Designing a minibinder against a NIPSNAP protein from Mycobacteriales

Target sequence: MLGERAAVGPGRPGTVSRWAGTARRDRRGRAYRRWMDDVKVYVIDTVVTKPGRGKDFVDAYLRDYAPGARERGMVLERVVVSPPMWLTGESNTVTATWALDGAAGWWAMTWRGRGDEAVRRWWADAAKFVVERTRSTAAAVADIERLADV

Starting binder: MEEVLGENKVKLDDGRELDLVLVRKDGKEVLYVKSDKKVIEIDIEEFKEKLGFKEPPSSFILNVDEFEDSSDKLFFKSIVINFIKKELDKAE

A model of the two together, with the target as the first chain:
Amino acid sequence: MLGERAAVGPGRPGTVSRWAGTARRDRRGRAYRRWMDDVKVYVIDTVVTKPGRGKDFVDAYLRDYAPGARERGMVLERVVVSPPMWLTGESNTVTATWALDGAAGWWAMTWRGRGDEAVRRWWADAAKFVVERTRSTAAAVADIERLADV
Amino acid sequence: MEEVLGENKVKLDDGRELDLVLVRKDGKEVLYVKSDKKVIEIDIEEFKEKLGFKEPPSSFILNVDEFEDSSDKLFFKSIVINFIKKELDKAE
Repeated sequence: MLGERAAVGPGRPGTVSRWAGTARRDRRGRAYRRWMDDVKVYVIDTVVTKPGRGKDFVDAYLRDYAPGARERGMVLERVVVSPPMWLTGESNTVTATWALDGAAGWWAMTWRGRGDEAVRRWWADAAKFVVERTRSTAAAVADIERLADV
Repeated sequence: MEEVLGENKVKLDDGRELDLVLVRKDGKEVLYVKSDKKVIEIDIEEFKEKLGFKEPPSSFILNVDEFEDSSDKLFFKSIVINFIKKELDKAE
């Protein structure tokens, strides 16, 4: 793992204005230029924790990883835990979904994380909580053709 | 004079095979794309401008294996290939 995409930030920026499409209603020309910004690219971390370490991982992730991820442009949409309880003798699976503004936003995040020692150190340190992890890049089905039309 | 930064071969989804050569020319990164019938020259700054990328993607074009996650590799590769295909189709 080169470290550039194993990373996550806390909190929601909650920018309702992007969803409200204000540019589309105020000025036609501005709406056309900004509609490409509404397409999201998701980065999804899936982490199988060591037995009994699910809460420890999530706490560390939100405290120690998430701030840097937000600085790189990632917006945390959801963190879920499976099964939906902190297990004491078994592994939890934690899934965190981050959003980025289109291919350009994803690239900016990727580039900022390239060679970032803090990101690499985070995942090295987090290994004490982790059995395995993967990261994937995704988009809503409805957006796939727009992302391909670059 | 020109410094070759890397080479790669790619196959488009329409069957065309391309030779890619990235060079540094006069302080700029330029991507030469050779198909069976033509060679085009892509200024990396133009690539960045059209796709909204602020940072040069050139090393990732040629070194996609730097991405450990296969979905990142496939996604970035698709972005680059679609752009190159559009540029080839413009050149008559």

The structures and outcomes described here are predictions from a structural model, and none has been verified by measurement.

Problem: Suppose D72E and F75L were introduced into the starting binder, our current lead. What would happen to its binding?

Solution: It is predicted to weaken greatly. In binder helix 3, D72 hydrogen-bonds to target T137 and rests against W106, while F75 nestles among target V41, A103, W106 and T137. The variant has no reliable placement. A longer acid may overshoot its partner, and leucine may underfill the ring's space. Both edits are dropped.

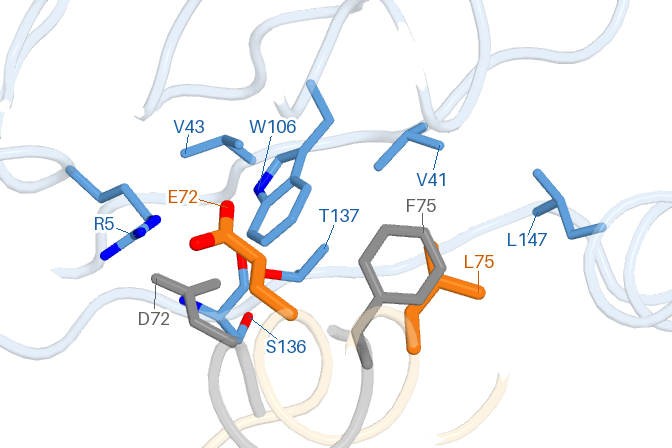
F75L and D72E laid onto the earlier pose near target V41, W106 and T137, with old side chains gray, new ones orange and target residues blue. The close-ups each come from a single predicted structure, whose polar contacts are dashed; a bond that most other predictions lack is treated as absent in the text.

Problem: If L51F and E68I were made, would you call the result a stronger or weaker binder?

Solution: Much weaker, by prediction. Binder L51, in helix 1, leans on target V150, whereas loop residue E68 has no lasting contact. The model cannot dock the variant with confidence. Phenylalanine may be too bulky here, though the lost charge could also matter. The lead stands.

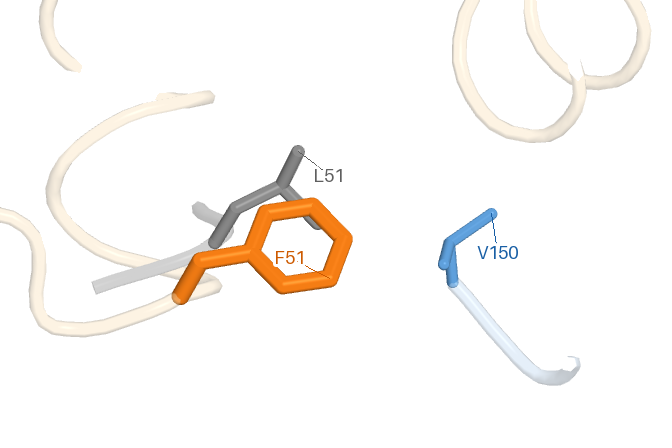
L51F beside target V150.

Problem: Would the E66H, S71Q variant bind the target weaker than the current lead, or stronger?

Solution: Weaker, most likely. Binder loop residue E66 forms a salt bridge with target R114, and S71 in helix 3 hydrogen-bonds to the target's T137 backbone. The variant's position is uncertain. Histidine gives up the negative charge, and glutamine may be too long for so close a bond. Neither is kept.

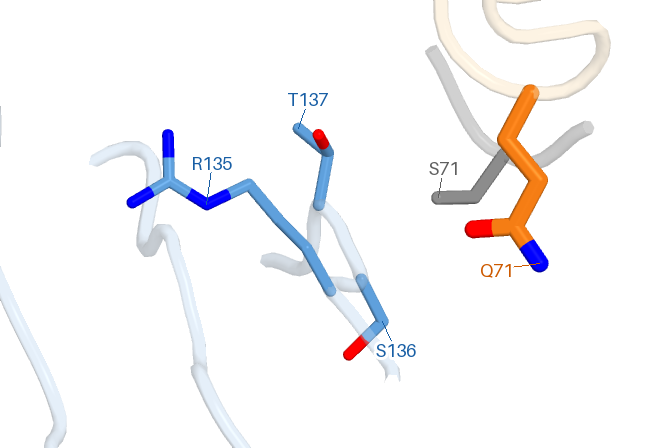
S71Q near target R135, S136 and T137.

Problem: Do V21L and S71D make the binder–target association less stable?

Solution: No, the modelled association becomes more stable. Binder position 21, in strand 2, gains a contact with target L2. D71 keeps serine's hydrogen bond to the target's T137 backbone, and in the shifted pose binder D72 gains one to target W106. A short polar side chain may suit position 71, although leucine could share the credit. This variant becomes the current lead.

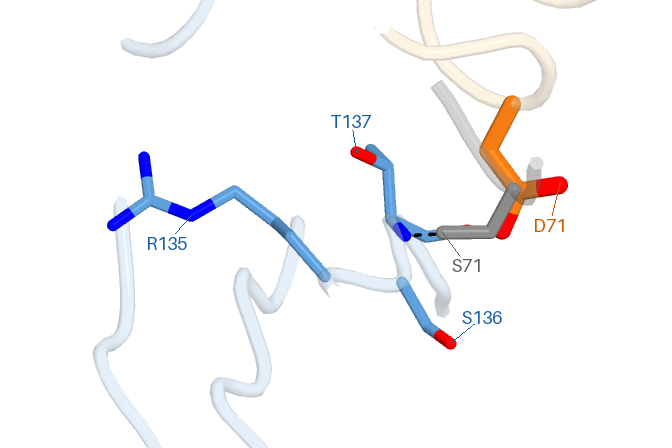
S71D near target R135, S136 and T137.

Problem: How would you describe the impact of K50I and I79Y on binding?

Solution: Strongly negative, the model predicts. Binder K50, in helix 1, only grazes target Y32, and I79 in helix 3 lightly meets target A103, W106 and V150. No dependable pose emerges. Tyrosine might crowd that nonpolar patch, but such faint contacts explain little. Both edits are discarded.

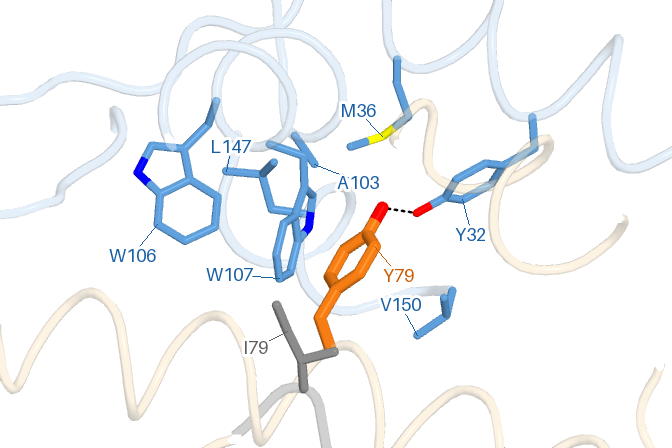
I79Y among target A103, W106 and V150.

Problem: Suppose L51M and F53R were introduced. What would happen to binding?

Solution: It is expected to weaken sharply. Binder L51 touches target V150, and F53, in the following loop, lies against target A104 and W107. The variant finds no convincing placement. Arginine puts a charge where a ring met nonpolar surface, a plausible cost that cannot be separated from methionine's effect. The lead is unchanged.

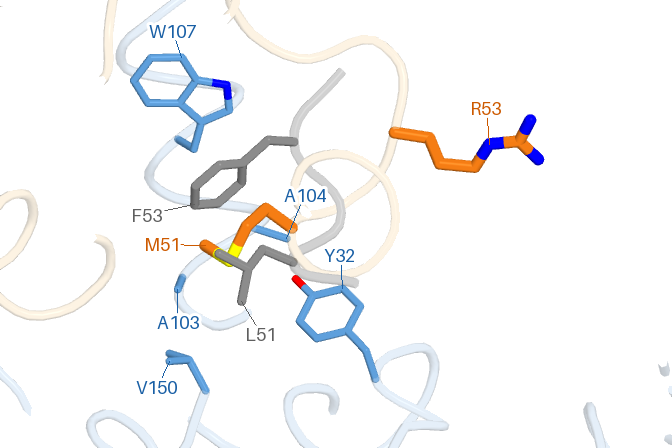
L51M and F53R laid onto the earlier pose near target A104, W107 and V150.

Problem: If R24K, K25R, K34R and K50H were made, would the result be a stronger or weaker binder?

Solution: Stronger, in the model. The swaps in binder strands 2 and 3 preserve charge and make no stable target contact before or after. Position 50 goes from brushing target Y32 to brushing target R33 and V150. The binder adopts a different pose, and these contacts do not explain the gain. All four edits enter the current lead.

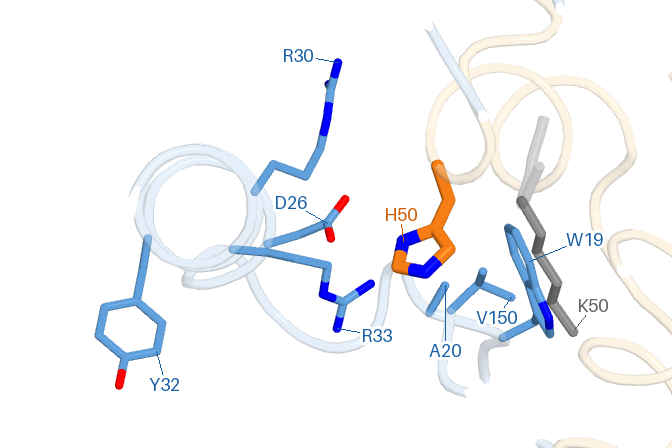
K50H near target Y32, R33 and V150.

Problem: Would the H50E, G52V, P56A, F83I variant bind weaker than the current lead, or stronger?

Solution: Far weaker, as computed. Binder E50 only skims target R25, and as the pose moves, binder L51 loses target V150. Yet loop residue V52 gains a backbone hydrogen bond to target W107, A56 retains target W107 and W111, and I83 retains target V150. A new bond evidently guarantees nothing, and the cause of the loss is unclear. None is kept.

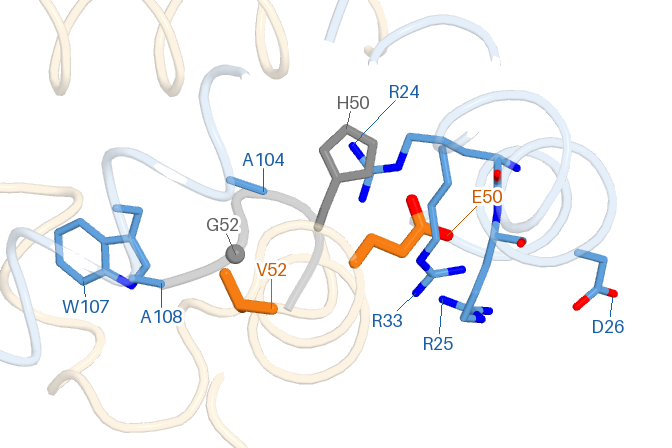
H50E and G52V near target R25, A104 and W107.

Problem: Do P56L and K90A make the association less stable?

Solution: No, it is predicted to become much more stable. In the binder's loop, L56 keeps proline's contact with target W107 but gives up W111. In helix 3, A90 meets target R25, where lysine had no steady partner. Removing a positive charge may ease the approach to that arginine.

The pose shifts: binder L21 reaches target V16, and the backbones of binder E49 and E55 hydrogen-bond to target R33 and W107 respectively, although binder L51 leaves target V150. This wider rearrangement may explain the gain, which belongs to the pair. Both edits join the current lead.

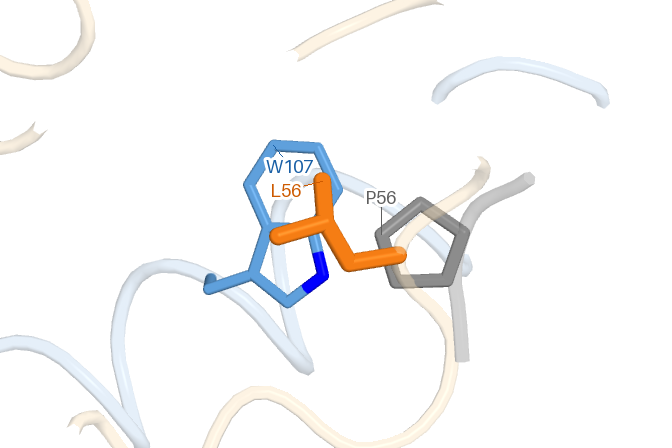
P56L beside target W107, with the old binder laid onto the new pose.

Problem: How would you describe the impact of L21K, R34K, H50K and F83Y on binding?

Solution: Very negative, by prediction. In the lead, binder L21 and R34 lie against target W19, while H50 hydrogen-bonds to target R27 and pairs its backbone with target Y32 and R33. All three lysines lose steady contact. Binder Y83 merely grazes target V150, where phenylalanine met both it and R27. Lysine probably suits neither the nonpolar patch at 21 nor the arginine-rich surroundings of 50. The lead stays.

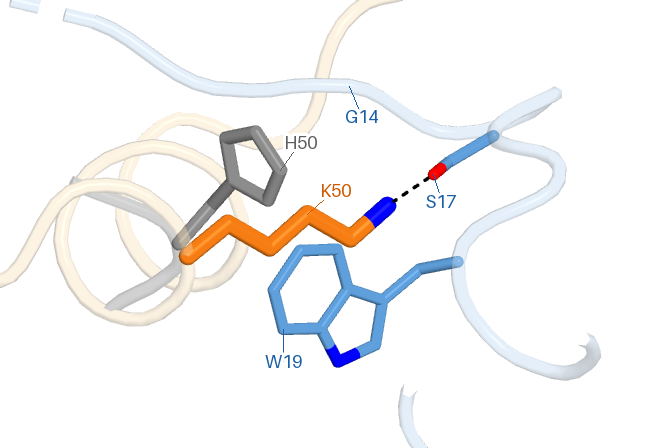
H50K with target G14, S17 and W19, the old binder laid onto the new pose.

Problem: Suppose E49F, F53M, E55K and L56Q were introduced. What would happen to binding?

Solution: It would be expected to fall steeply. Binder E49 bonds through its backbone to target R33, and loop residues F53, E55 and L56 gather around target W107. The variant cannot be placed reliably. Losing a ring and making position 56 polar may spoil the cover over that tryptophan. These edits are set aside.

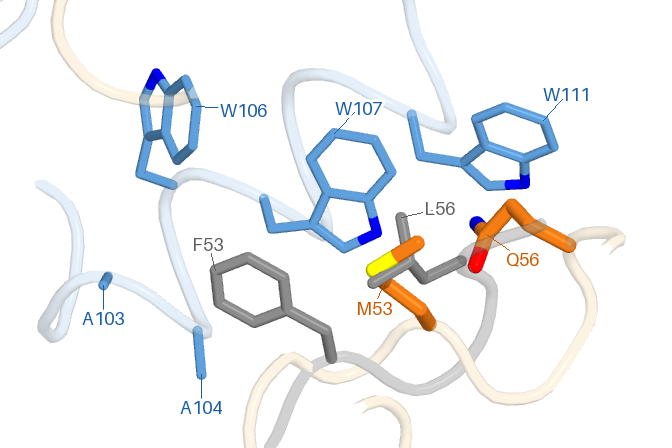
F53M and L56Q laid onto the earlier pose near target A103, A104, W107 and W111.

Problem: If E7S, D43G, E49Q and D72A were made, would you call the result stronger or weaker?

Solution: Much weaker, according to the model. Binder position 7 makes no steady contact either way, and 43 loses a faint one with target R24. Q49 lacks the backbone bond to target R33, and alanine at 72 cannot supply aspartate's hydrogen bonds to target W106 and T137. Binder H50 also loses its backbone pairing with target Y32, so separate anchors seem to loosen together. The lead is retained.

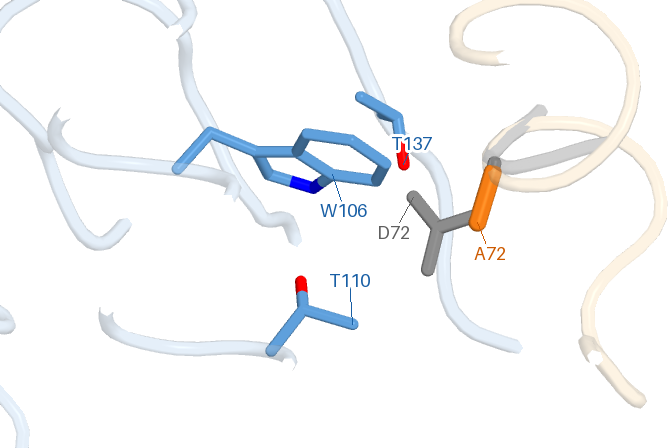
D72A near target W106, T110 and T137.

Problem: Would the R34L, F53Y, E55D, L56I variant bind weaker than the current lead, or stronger?

Solution: Far weaker, the prediction says. Binder L34 and I56 keep their respective contacts with target W19 and W107. However, Y53 trades target A103 and A104 for A108 and W111, and the shorter D55 loses the backbone bond to target W107. Even conservative edits may unseat this loop, and the shifted pose sheds bonds to target T22 and R33. None is adopted.

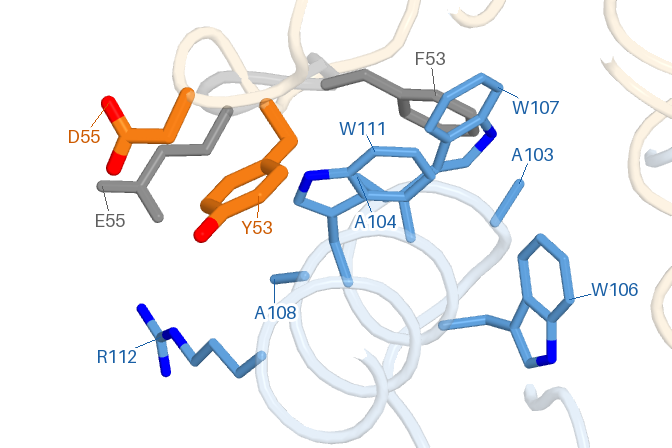
F53Y and E55D near target A104, W107, A108 and W111.

Problem: Do Y32F, D43Y, D72Y and F83D make the association less stable?

Solution: Yes, far less stable in the model. Binder Y32, in strand 3, covers target V16, W19 and A20, F83 meets target R27 and V150, and D43 is peripheral. No trustworthy pose results. Tyrosine probably cannot reproduce binder D72's short-range bonds, and an acid at 83 removes nonpolar surface. The lead holds.

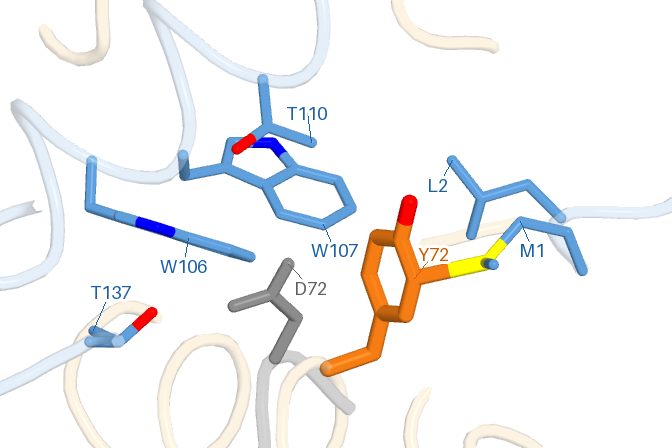
D72Y near target W106, T110 and T137.

Problem: How would you describe the impact of E55R, P57Y, D72N and K86Y on binding?

Solution: Strongly negative, as modelled. Binder E55 and P57 sit against target W111, D72 bonds to target W106 and T137, and K86 forms a salt bridge with target D149. The variant's placement is unresolved. Tyrosine cannot make that bridge, and asparagine keeps aspartate's size without its charge, but no single cause is isolated. All are dropped.

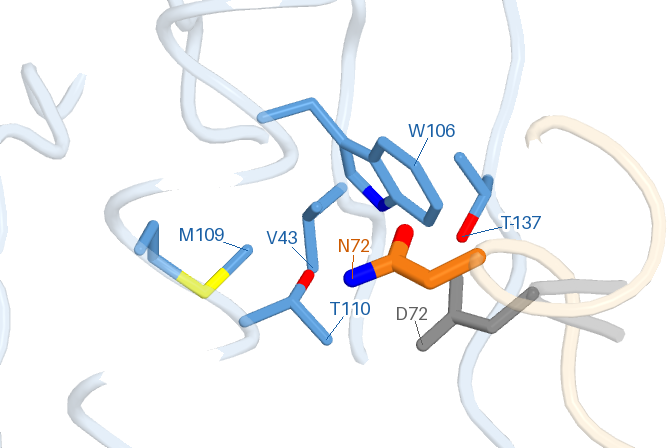
D72N laid onto the earlier pose near target W106, T110 and T137.

Problem: Suppose H50K, S59E, F60E and E66K were introduced. What would happen to binding?

Solution: It is predicted to weaken greatly. Binder F60, in helix 2, lies against target W107, W111 and R114, while E66 hardly reaches R114 and S59 has no steady contact. The model settles on no clear pose. Glutamate is probably poor company for the tryptophans, and lysine at 50 may be repelled by target R27 and R33. The lead remains.

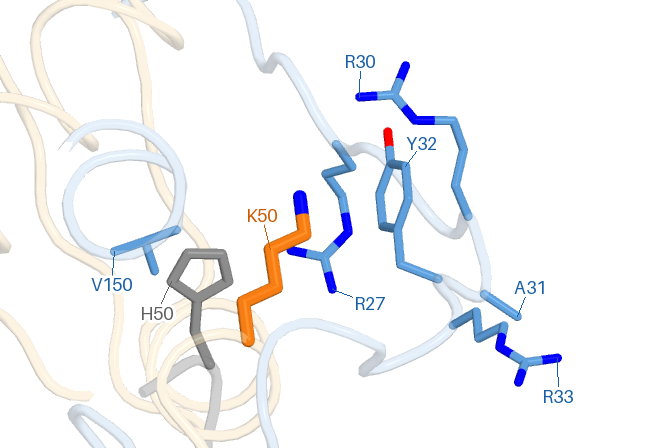
H50K near target R27, Y32, R33 and V150.

The best design overall carries V21L, R24K, K25R, K34R, K50H, P56L, S71D and K90A. It has a confidently modelled interface and is predicted to bind far better than the starting binder.

Final binder: MEEVLGENKVKLDDGRELDLLLVKRDGKEVLYVRSDKKVIEIDIEEFKEHLGFKELPSSFILNVDEFEDSDDKLFFKSIVINFIKKELDAAE

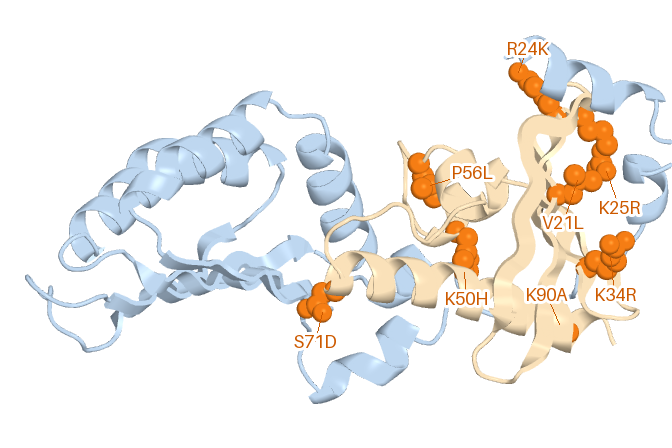
The final complex, with the target pale blue, the binder pale orange and side chains that differ from the start as orange spheres.

What does this target want? The predictions favor nonpolar cover for its tryptophans: binder F53, L56, F60, F67 and F76 around target W107, F75 against target W106, and L21 and Y32 against target W19. They favor short acids at binder 71 and 72, hydrogen-bonding to target T137. Near the target's arginine-rich loop and C-terminus, they favor histidine at binder 50, phenylalanine at 83 and a small residue at 90, with salt bridges from binder E46, K86 and E87 to target R24, D149 and R27 respectively.

They disfavor charge at binder 21, 53 and 60, a return to lysine at 50, larger rings at 51 or 79, and every tested replacement of F53, E55 or D72. Since edits always came in groups, these preferences are inferences about combinations, and no position was tested alone.